# Editing a minibinder against a hemerythrin-like protein

The target is a hemerythrin-like domain-containing protein from Paenibacillus.

Target sequence: MSTITVERLPYAAMDPGSQLSDALYYLKQQHEFLEADLLELQMLARGIGATGSRDSLKTDLHQLKVRAERFLKFFQQYQQDEQETLFPIVDLYTGDKMGPTAVMKQEYNMAVHNLRLFFQALKEDSQTLDPLCAKRSVSHVLQSCFILLEHMRKEKEWVFPLAEQMLTDIEQFYS

Starting binder sequence: FRVFLRHLKRAQEAIREEMPGADDEEIDEVLEEVVREVREESDEVAGFSDEELMEAARALYRLLR

The two are predicted to dock like this:
């Protein structure tokens, strides 16, 4: 899959707001993809153990692992982009560095930690596949999903609208 | 914020005219000067560390070049 992105845009130094507008649009598109992916991950995790078969459990946990690894890879890149481009500017724009962006950084770290606990638990328990250990492992994914769904709601309802207002103000300043 | 944008805009123009091949370290040195100038002109950034202001300066510079 090609990752031709914002870095391939033509030289466009004539309009300072266009690169920020493009970056915000890109982040919003990734947010939509990742939110859908996260909801599917949550549904998969909630369904584990429904059949009661030990063989089905092993297959389901492997599927959950593969999906969680894919999700985490894309989510980490998305969060890095957001934290490097938007959060510092938003904090400066609002004058409130102790605001929601600080909480959101902590939310991200907690969610990644939970996913890594899940991956480690599967690595350690691959031979035994104890149902209680499996349930504990899945709970790490569910906790991460809970944290991230609220995190992504804050992006949609607070971060992105504030970034849009900031873009408007910057465009007026450079006009 | 507007004070910050004013100093950043002057720095962008200076880099473009006087340092057209500037690398990231050279740009950072100019942005450190922007941060210092903003602190001298405005109390609004008093609660931010130099590192936080530099993160914002770098982000704005990249997105507004």
């Amino acid at each position: 899959m090609s990752t031709i992105t914002v870095e391939r845009l033509p030289y466009a130094a004539m309009d300072p707001g266009s690169q920020l507008s493009d970056a915000l649009y890109y982040l919003k598109q990734q947010h939509e993809f990742l939110e859908a992916d996260l909801l599917e991950l949550q549904m998969l995790a909630r369904g584990i153990g429904a059949t009661g078969s030990r063989d089905s459990l092993k297959t389901d946990l492997h599927q959950l692992k593969v999906r969680a690894e894919r999700f985490l890879k894309f989510f980490q890149q998305y969060q890095q982009d957001e934290q490097e481009t938007l959060f510092p500017i938003v904090d400066l724009y609002t004058g409130d560095k102790m605001g929601p962006t600080a909480v959101m950084k902590q939310e991200y770290n907690m969610a990644v930690h939970n996913l890594r606990l899940f991956f480690q638990a599967l690595k350690e328990d691959s031979q035994t596949l104890d149902p209680l250990c499996a349930k504990r492992s899945v709970s790490h994914v569910l906790q991460s999903c809970f944290i991230l769904l609220e995190h992504m709601r804050k992006e949609k309802e607070w971060v992105f609208p504030l970034a849009e207002q900031m873009l408007t103000d910057i465009e007026q300043f450079y006009s | 914020f507007r004070v910050f944008l004013r100093h950043l805009k002057r720095a962008q123009e200076a880099i473009r005219e006087e340092m057209p091949g500037a690398d990231d370290e050279e740009i950072d040195e100019v942005l450190e000067e922007v941060v210092r100038e903003v602190r001298e002109e405005s109390d609004e950034v008093a609660g931010f560390s130099d590192e936080e202001l530099m993160e914002a300066a770098r982000a704005l510079y990249r997105l507004l070049r």

All structures and binding effects here are computed estimates that only experiments could confirm.

1. In terms of predicted binding, Phe1Tyr with Lys9Ile is a step backward from the starting sequence, which remains the working design. The binder's Phe1 lies against the target's Ile89, Leu92, Tyr93, Met166 and Ile170, while Lys9, in helix 1, meets the target's Phe173 and Tyr174. The variant cannot be placed reliably, so its contacts offer no explanation.

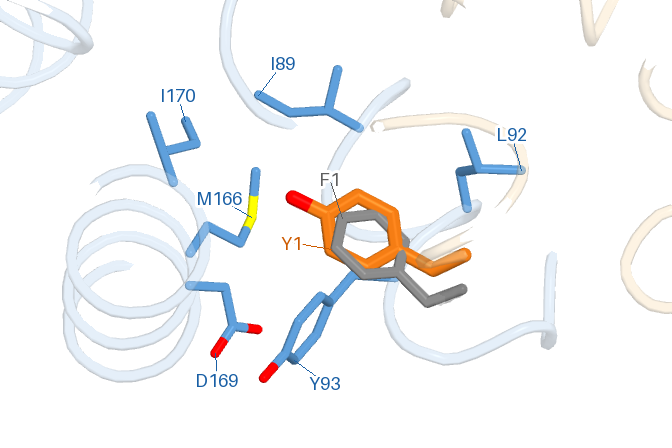
Phe1Tyr near the target's Ile89, Leu92, Tyr93, Met166 and Ile170, with the old side chain gray, the new one orange and target residues blue. The close-ups each come from a single predicted structure, whose polar contacts are dashed; the discussion ignores those that don't recur across predictions.

2. Should Arg2Asp and Ala59Phe be adopted, the target is expected to be held more weakly, so both are dropped. Arg2 rests on the target's Phe173, and Ala59, in helix 3, on its Ile89. Again no trustworthy placement emerges, leaving the charge reversal and the added bulk both suspect.

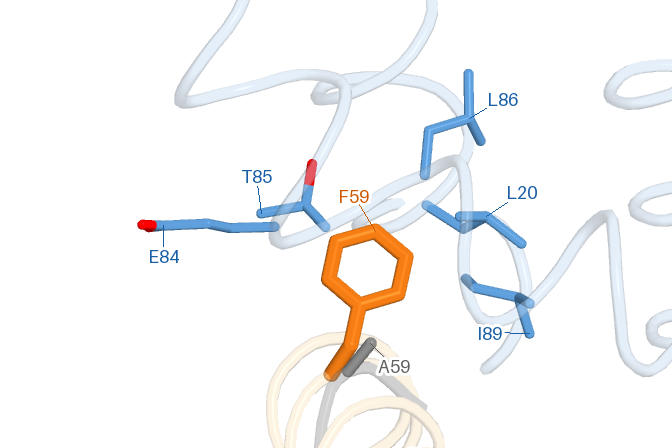
Ala59Phe with the target's Leu20, Glu84, Thr85 and Ile89.

3. For binding to the target, Glu52Asp with Glu55Arg is predicted to be beneficial, and both enter the working design. These helix 3 positions keep their partners: Asp52 retains the salt bridge to the target's Lys97, and Arg55 still leans on its Pro88. A positive charge may suit the nearby target residues Glu84 and Asp91, but neither edit is tested alone.

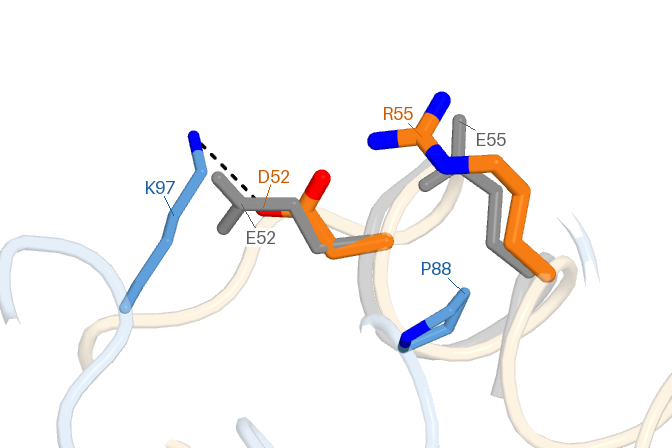
Glu52Asp and Glu55Arg with the target's Pro88 and Lys97.

4. In terms of modelled binding, Arg6Lys is neither a gain nor a loss, and Arg6 stays. Either side chain only grazes the target's Phe173 from helix 1. Exchanging one long, positive residue for another at the edge of the interface probably changes little that the target encounters.

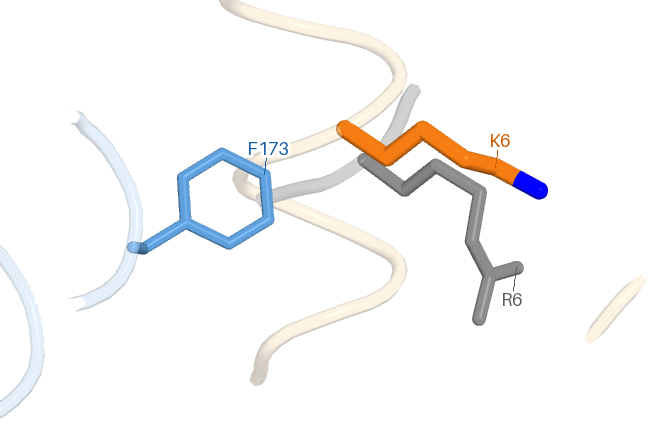
Arg6Lys beside the target's Phe173.

5. Should Phe1Ser and Leu63Ala be adopted, the predicted hold on the target becomes far weaker, so neither is kept. Ser1 makes no lasting contact with the hydrophobic patch that Phe1 covers. In helix 3, Ala63 keeps Leu63's contact and backbone hydrogen bond with the target's Leu20, but loses Thr85. Stripping nonpolar surface from two sites plausibly explains the drop.

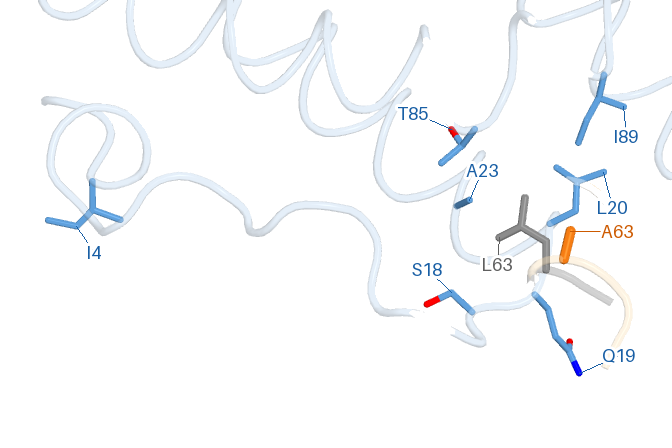
Leu63Ala with the target's Gln19, Leu20 and Thr85.

6. For binding to the target, Ala59Ile is computed to be beneficial and joins the working design. Ala59 touches the target's Thr85 and Ile89, and isoleucine reaches Pro88 as well. The binder's Leu63 gains the target's Gln19, while Phe1 loses Ile89 and Ala56 loses Pro88. The branched side chain probably fills space that alanine leaves empty, with less bulk than the phenylalanine of variant 2.

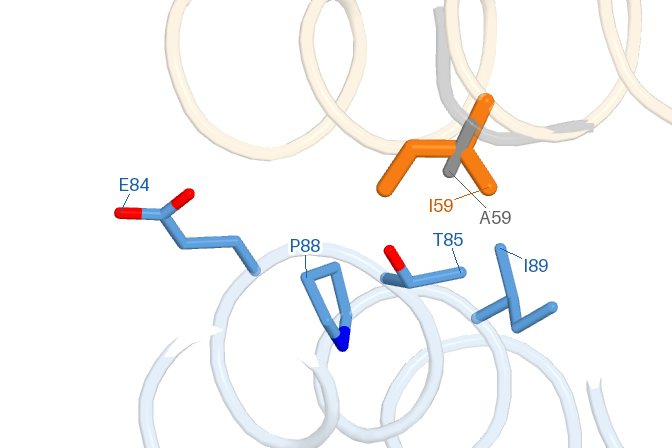
Ala59Ile with the target's Glu84, Thr85, Pro88 and Ile89.

7. In terms of predicted binding, Phe4Leu with Leu63Thr is a large step backward and is discarded. Leu4 preserves Phe4's contact with the target's Leu92, but Thr63 keeps only Leu20, giving up Gln19. The binder's Leu5 and Leu64 also part from the target's Ile170. Two smaller side chains may loosen the fit beyond their own positions.

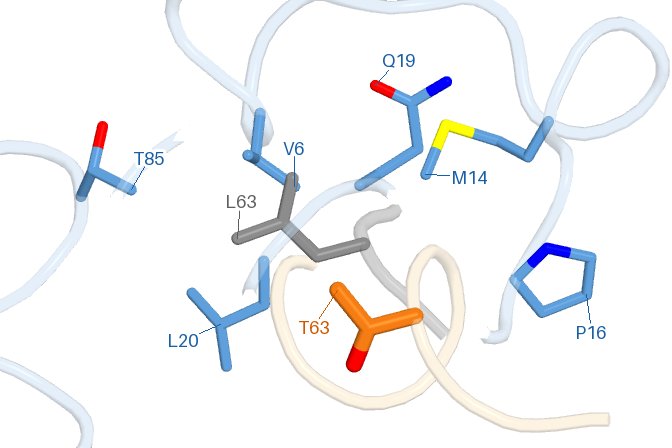
Leu63Thr with the target's Gln19, Leu20 and Thr85.

8. Should Leu60Ile and Leu63Phe be adopted, the target is expected to be held far more weakly, so both leucines stay. Position 60 still meets the target's Ile89, and position 63 its Gln19 and Leu20. Elsewhere, the binder's Phe1 loses the target's Met166, and Gln12 loses its hydrogen bond to Tyr174. Altered shapes in helix 3 may disturb the seating, though the local contacts do not show how.

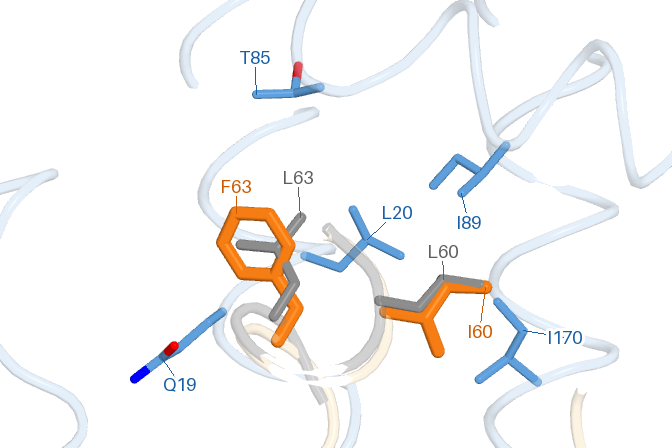
Leu60Ile and Leu63Phe with the target's Gln19, Leu20, Ile89 and Ile170.

9. For binding to the target, Leu5Phe is predicted to be harmful and is set aside. The ring keeps leucine's partners, the target's Ile170 and Phe173, and the binder's Leu63 gains a backbone hydrogen bond to Leu20. However, Phe1 loses the target's Met166, Lys9 loses Phe173, and Gln12 stops bonding to Tyr174. The extra bulk may displace helix 1 without securing a new partner.

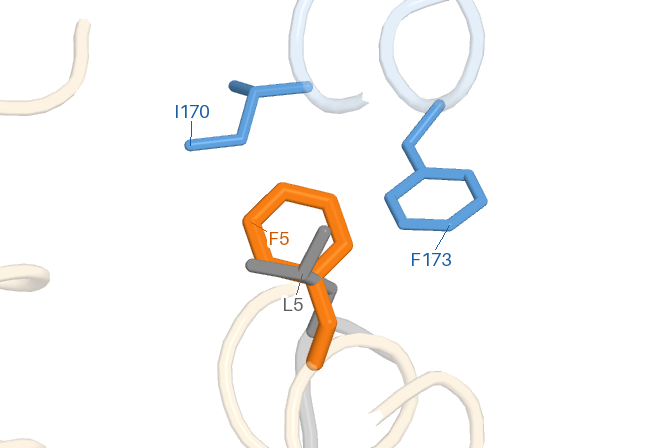
Leu5Phe with the target's Ile170 and Phe173.

10. In terms of modelled binding, Arg2Tyr with Leu5Tyr is roughly level with the working design, which stands. The binder shifts: position 2 trades a faint touch on the target's Phe173 for contact with Tyr174, and position 5 trades Phe173 for Tyr174 while keeping Ile170. Phe1 also reaches Tyr174, and Leu63 gains a backbone hydrogen bond to the target's Leu20. These gains seem to offset Lys9's lost contacts and Gln12's lost hydrogen bond.

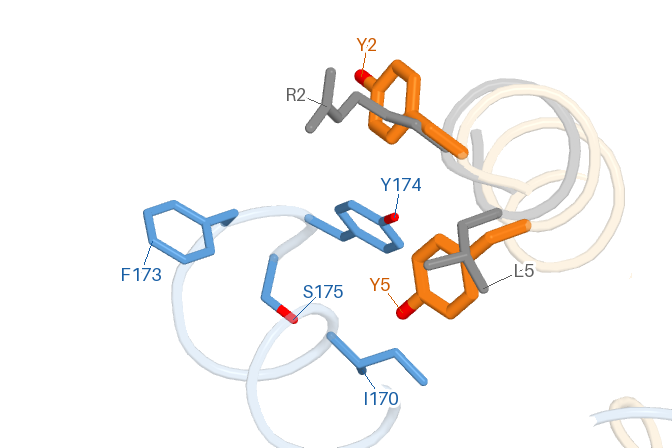
Arg2Tyr and Leu5Tyr with the target's Ile170, Phe173 and Tyr174.

11. Should Arg62Asn be adopted, the target is expected to be held about equally tightly, and the edit is not retained. From helix 3, arginine just brushes the target's Gln19, and asparagine brushes Gln19 and Tyr11. With so little contact, the positive charge appears dispensable.

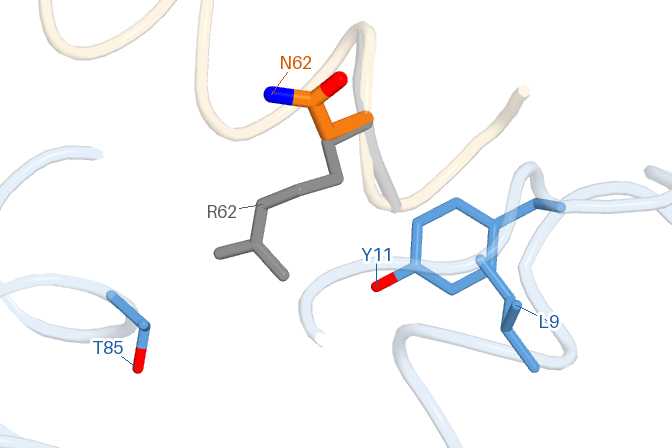
Arg62Asn with the target's Leu9, Tyr11 and Thr85.

12. For binding to the target, Ala56Leu with Arg65Ala is computed to be very harmful, and both are dropped. Position 56, in helix 3, extends from the target's Leu92 to Pro88 and Ile89, while the terminal residue 65 moves its faint contact from Ala13 to Met14 and Pro16. The binder's Arg55 gains a hydrogen bond to the target's Glu84 backbone, but Leu5 loses Ile170. Leu56 may crowd the interface, since the added contacts bring no net benefit.

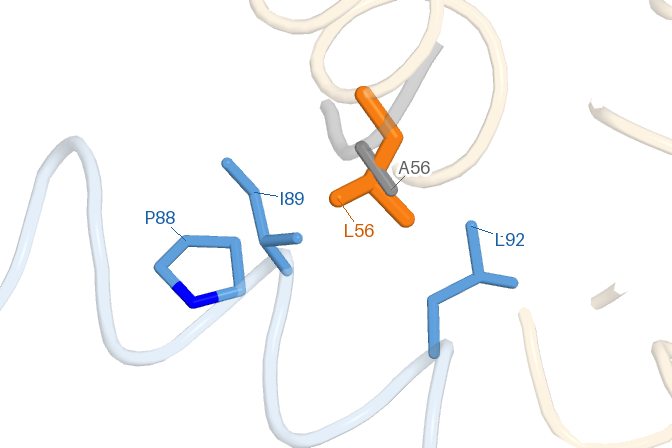
Ala56Leu with the target's Pro88, Ile89 and Leu92.

13. In terms of predicted binding, Phe1Ile with Phe4His is a major setback and is not carried forward. Both phenylalanines cover the target's Leu92, with Phe1 also reaching Tyr93, Met166 and Ile170. The variant has no dependable modelled position, so any cost from smaller or more polar side chains on this patch is conjecture.

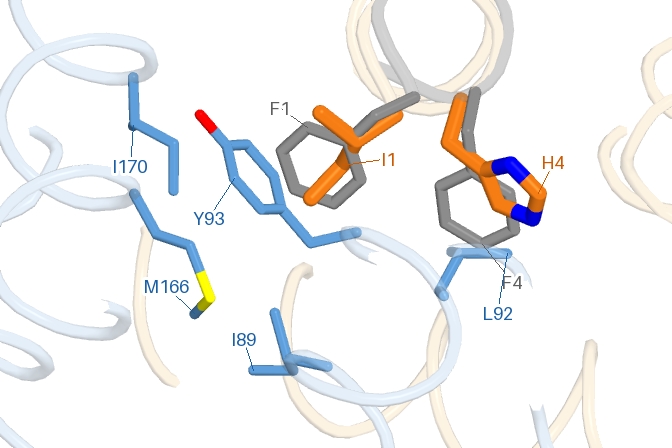
Phe1Ile and Phe4His with the target's Leu92, Tyr93, Met166 and Ile170.

14. Should Gln12Glu be adopted, the modelled grip on the target weakens, so Gln12 stays. This helix 1 glutamine hydrogen-bonds to the target's Tyr174, whereas glutamate makes no persistent contact. The two are similar in size, which suggests that the neutral amide, able both to donate and accept hydrogen bonds, suits this spot better than a negative charge.

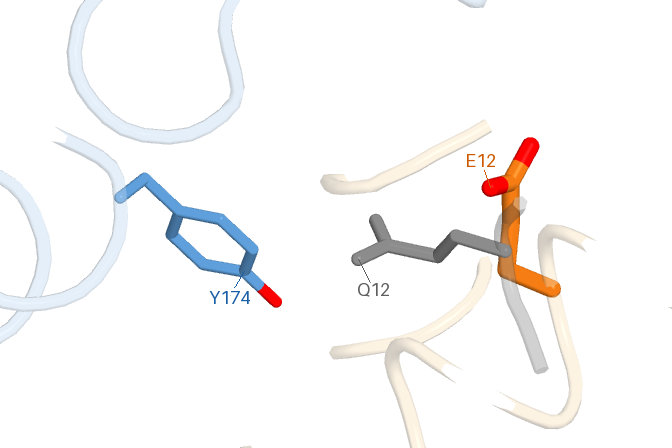
Gln12Glu beside the target's Tyr174.

15. For binding to the target, the combination of Leu8Phe, Val35Ile and Leu63Tyr is predicted to be beneficial, and all three enter the working design. Position 8 only skims the target's Tyr174 before and after, and position 35, in helix 2, stays off the interface. Tyr63 adds the target's Thr85 to Gln19 and Leu20, while Ala56 regains Pro88 and Phe1 loses Met166. A ring with a polar tip may suit this partly polar site, but the other edits could contribute by stabilizing the binder's fold.

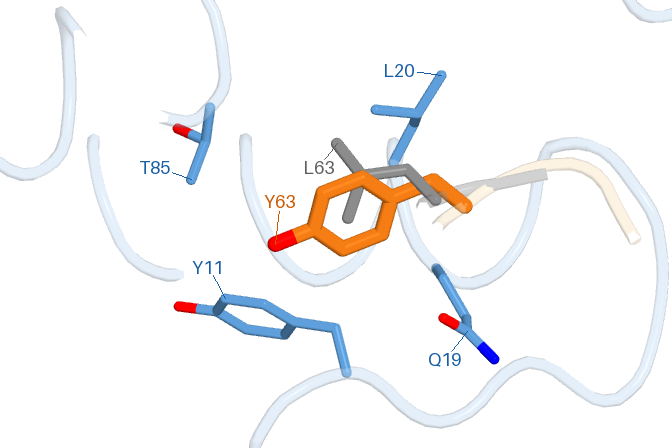
Leu63Tyr with the target's Tyr11, Gln19, Leu20 and Thr85.

16. In terms of computed binding, the combination of Phe1His, Tyr63Trp and Arg65Gln falls far behind the working design and is discarded. His1 touches the target's Tyr93 and hydrogen-bonds to its backbone, but abandons Leu92 and Ile170. Trp63 adds the target's Ala23 and Ile89, while Gln65 gives up Ala13 for glancing contacts nearby. Lost hydrophobic coverage at position 1 may outweigh the gains, or tryptophan may be too large.

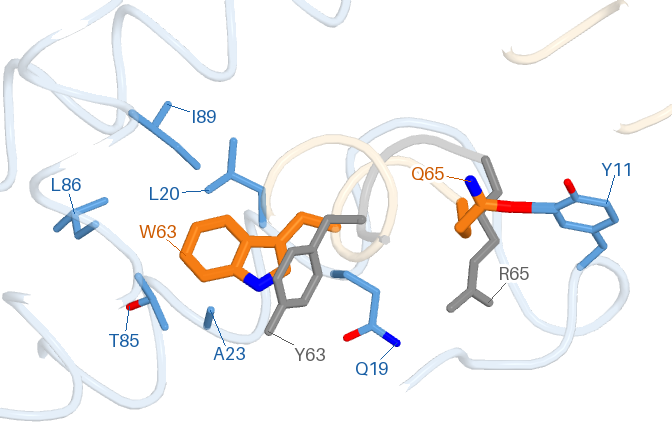
Tyr63Trp and Arg65Gln with the target's Tyr11, Gln19, Leu20, Ala23, Thr85 and Ile89.

17. Should Phe48Val, Asp52Tyr and Leu60Val be adopted, the target is expected to be held far more weakly, so none is kept. In the loop before helix 3, Phe48 spans the target's Asp91, Leu92, Gly95 and Lys97, whereas valine reaches only Gly95 and Asp96. Tyr52 exchanges the Lys97 salt bridge for contact with Pro88 and a hydrogen bond to Asp91. Val60 keeps the target's Ile89, but Leu64 loses Tyr174. New contacts here and elsewhere apparently cannot cover these losses.

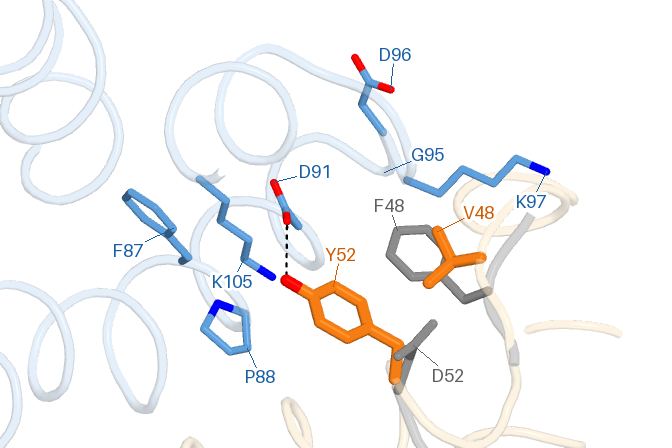
Phe48Val and Asp52Tyr with the target's Pro88, Asp91, Gly95, Asp96 and Lys97.

18. For binding to the target, Leu5Val with Arg65Ile is predicted to be harmful, leaving the working design unchanged. Val5 keeps the target's Phe173 but loses Ile170, and Ile65 leaves Ala13 and merely skims Gly17. The binder's Phe1 and Arg2 gain contacts, while Lys9, Gln12 and Asp52 lose some. Valine may be too short to bridge its site, though the edits' effects cannot be separated.

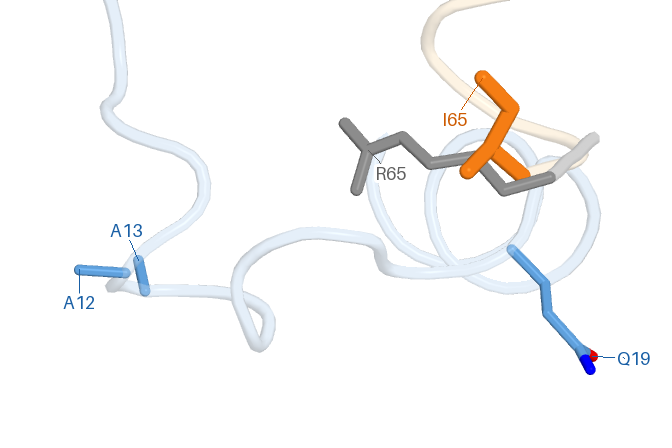
Arg65Ile with the target's Ala12, Ala13 and Gln19.

The best design overall is variant 15, carrying Leu8Phe, Val35Ile, Glu52Asp, Glu55Arg, Ala59Ile and Leu63Tyr. It is predicted to bind far better than the starting design, with a confidently modelled interface.

Final binder sequence: FRVFLRHFKRAQEAIREEMPGADDEEIDEVLEEVIREVREESDEVAGFSDEDLMRAARILYRYLR

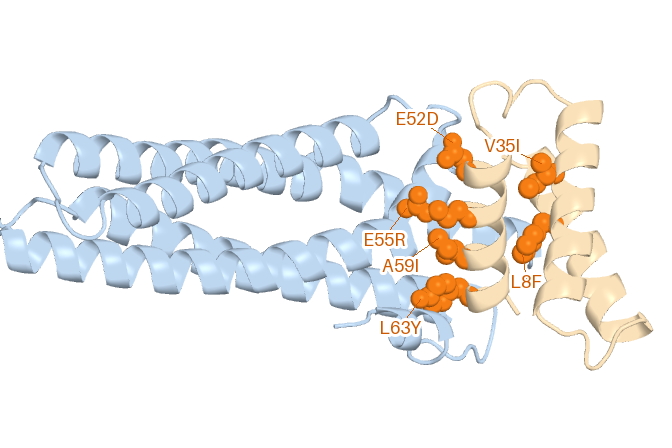
The final complex, with the target pale blue, the binder pale orange and side chains that differ from the start as orange spheres.

The predictions favor a binder that covers the target's hydrophobic surface around Ile89, Leu92, Tyr93 and Ile170. Phenylalanines at binder positions 1, 4 and 48 and leucines at 5, 60 and 64 do much of this work. The target's Thr85, Pro88 and Ile89 suit a branched, medium-sized isoleucine at 59, with a small alanine at 56 alongside. Tyrosine at 63 fits against the target's Gln19, Leu20 and Thr85.

Around this core, the models favor a neutral Gln12 bonding to the target's Tyr174, Lys9 lying along Phe173 and Tyr174, an acidic residue at 52 paired with Lys97, and Arg55 resting on Pro88 and bonding to the Gln83 backbone. Binder positions 6 and 62 tolerate the polar replacements tried.

The clearest edits to avoid are glutamate at 12 and phenylalanine at 5, each predicted to weaken binding on its own. Replacing Phe1, Phe4, Phe48, Leu60 or Arg65, enlarging Ala56 and shrinking position 63 also look risky, although that evidence comes only from combined edits.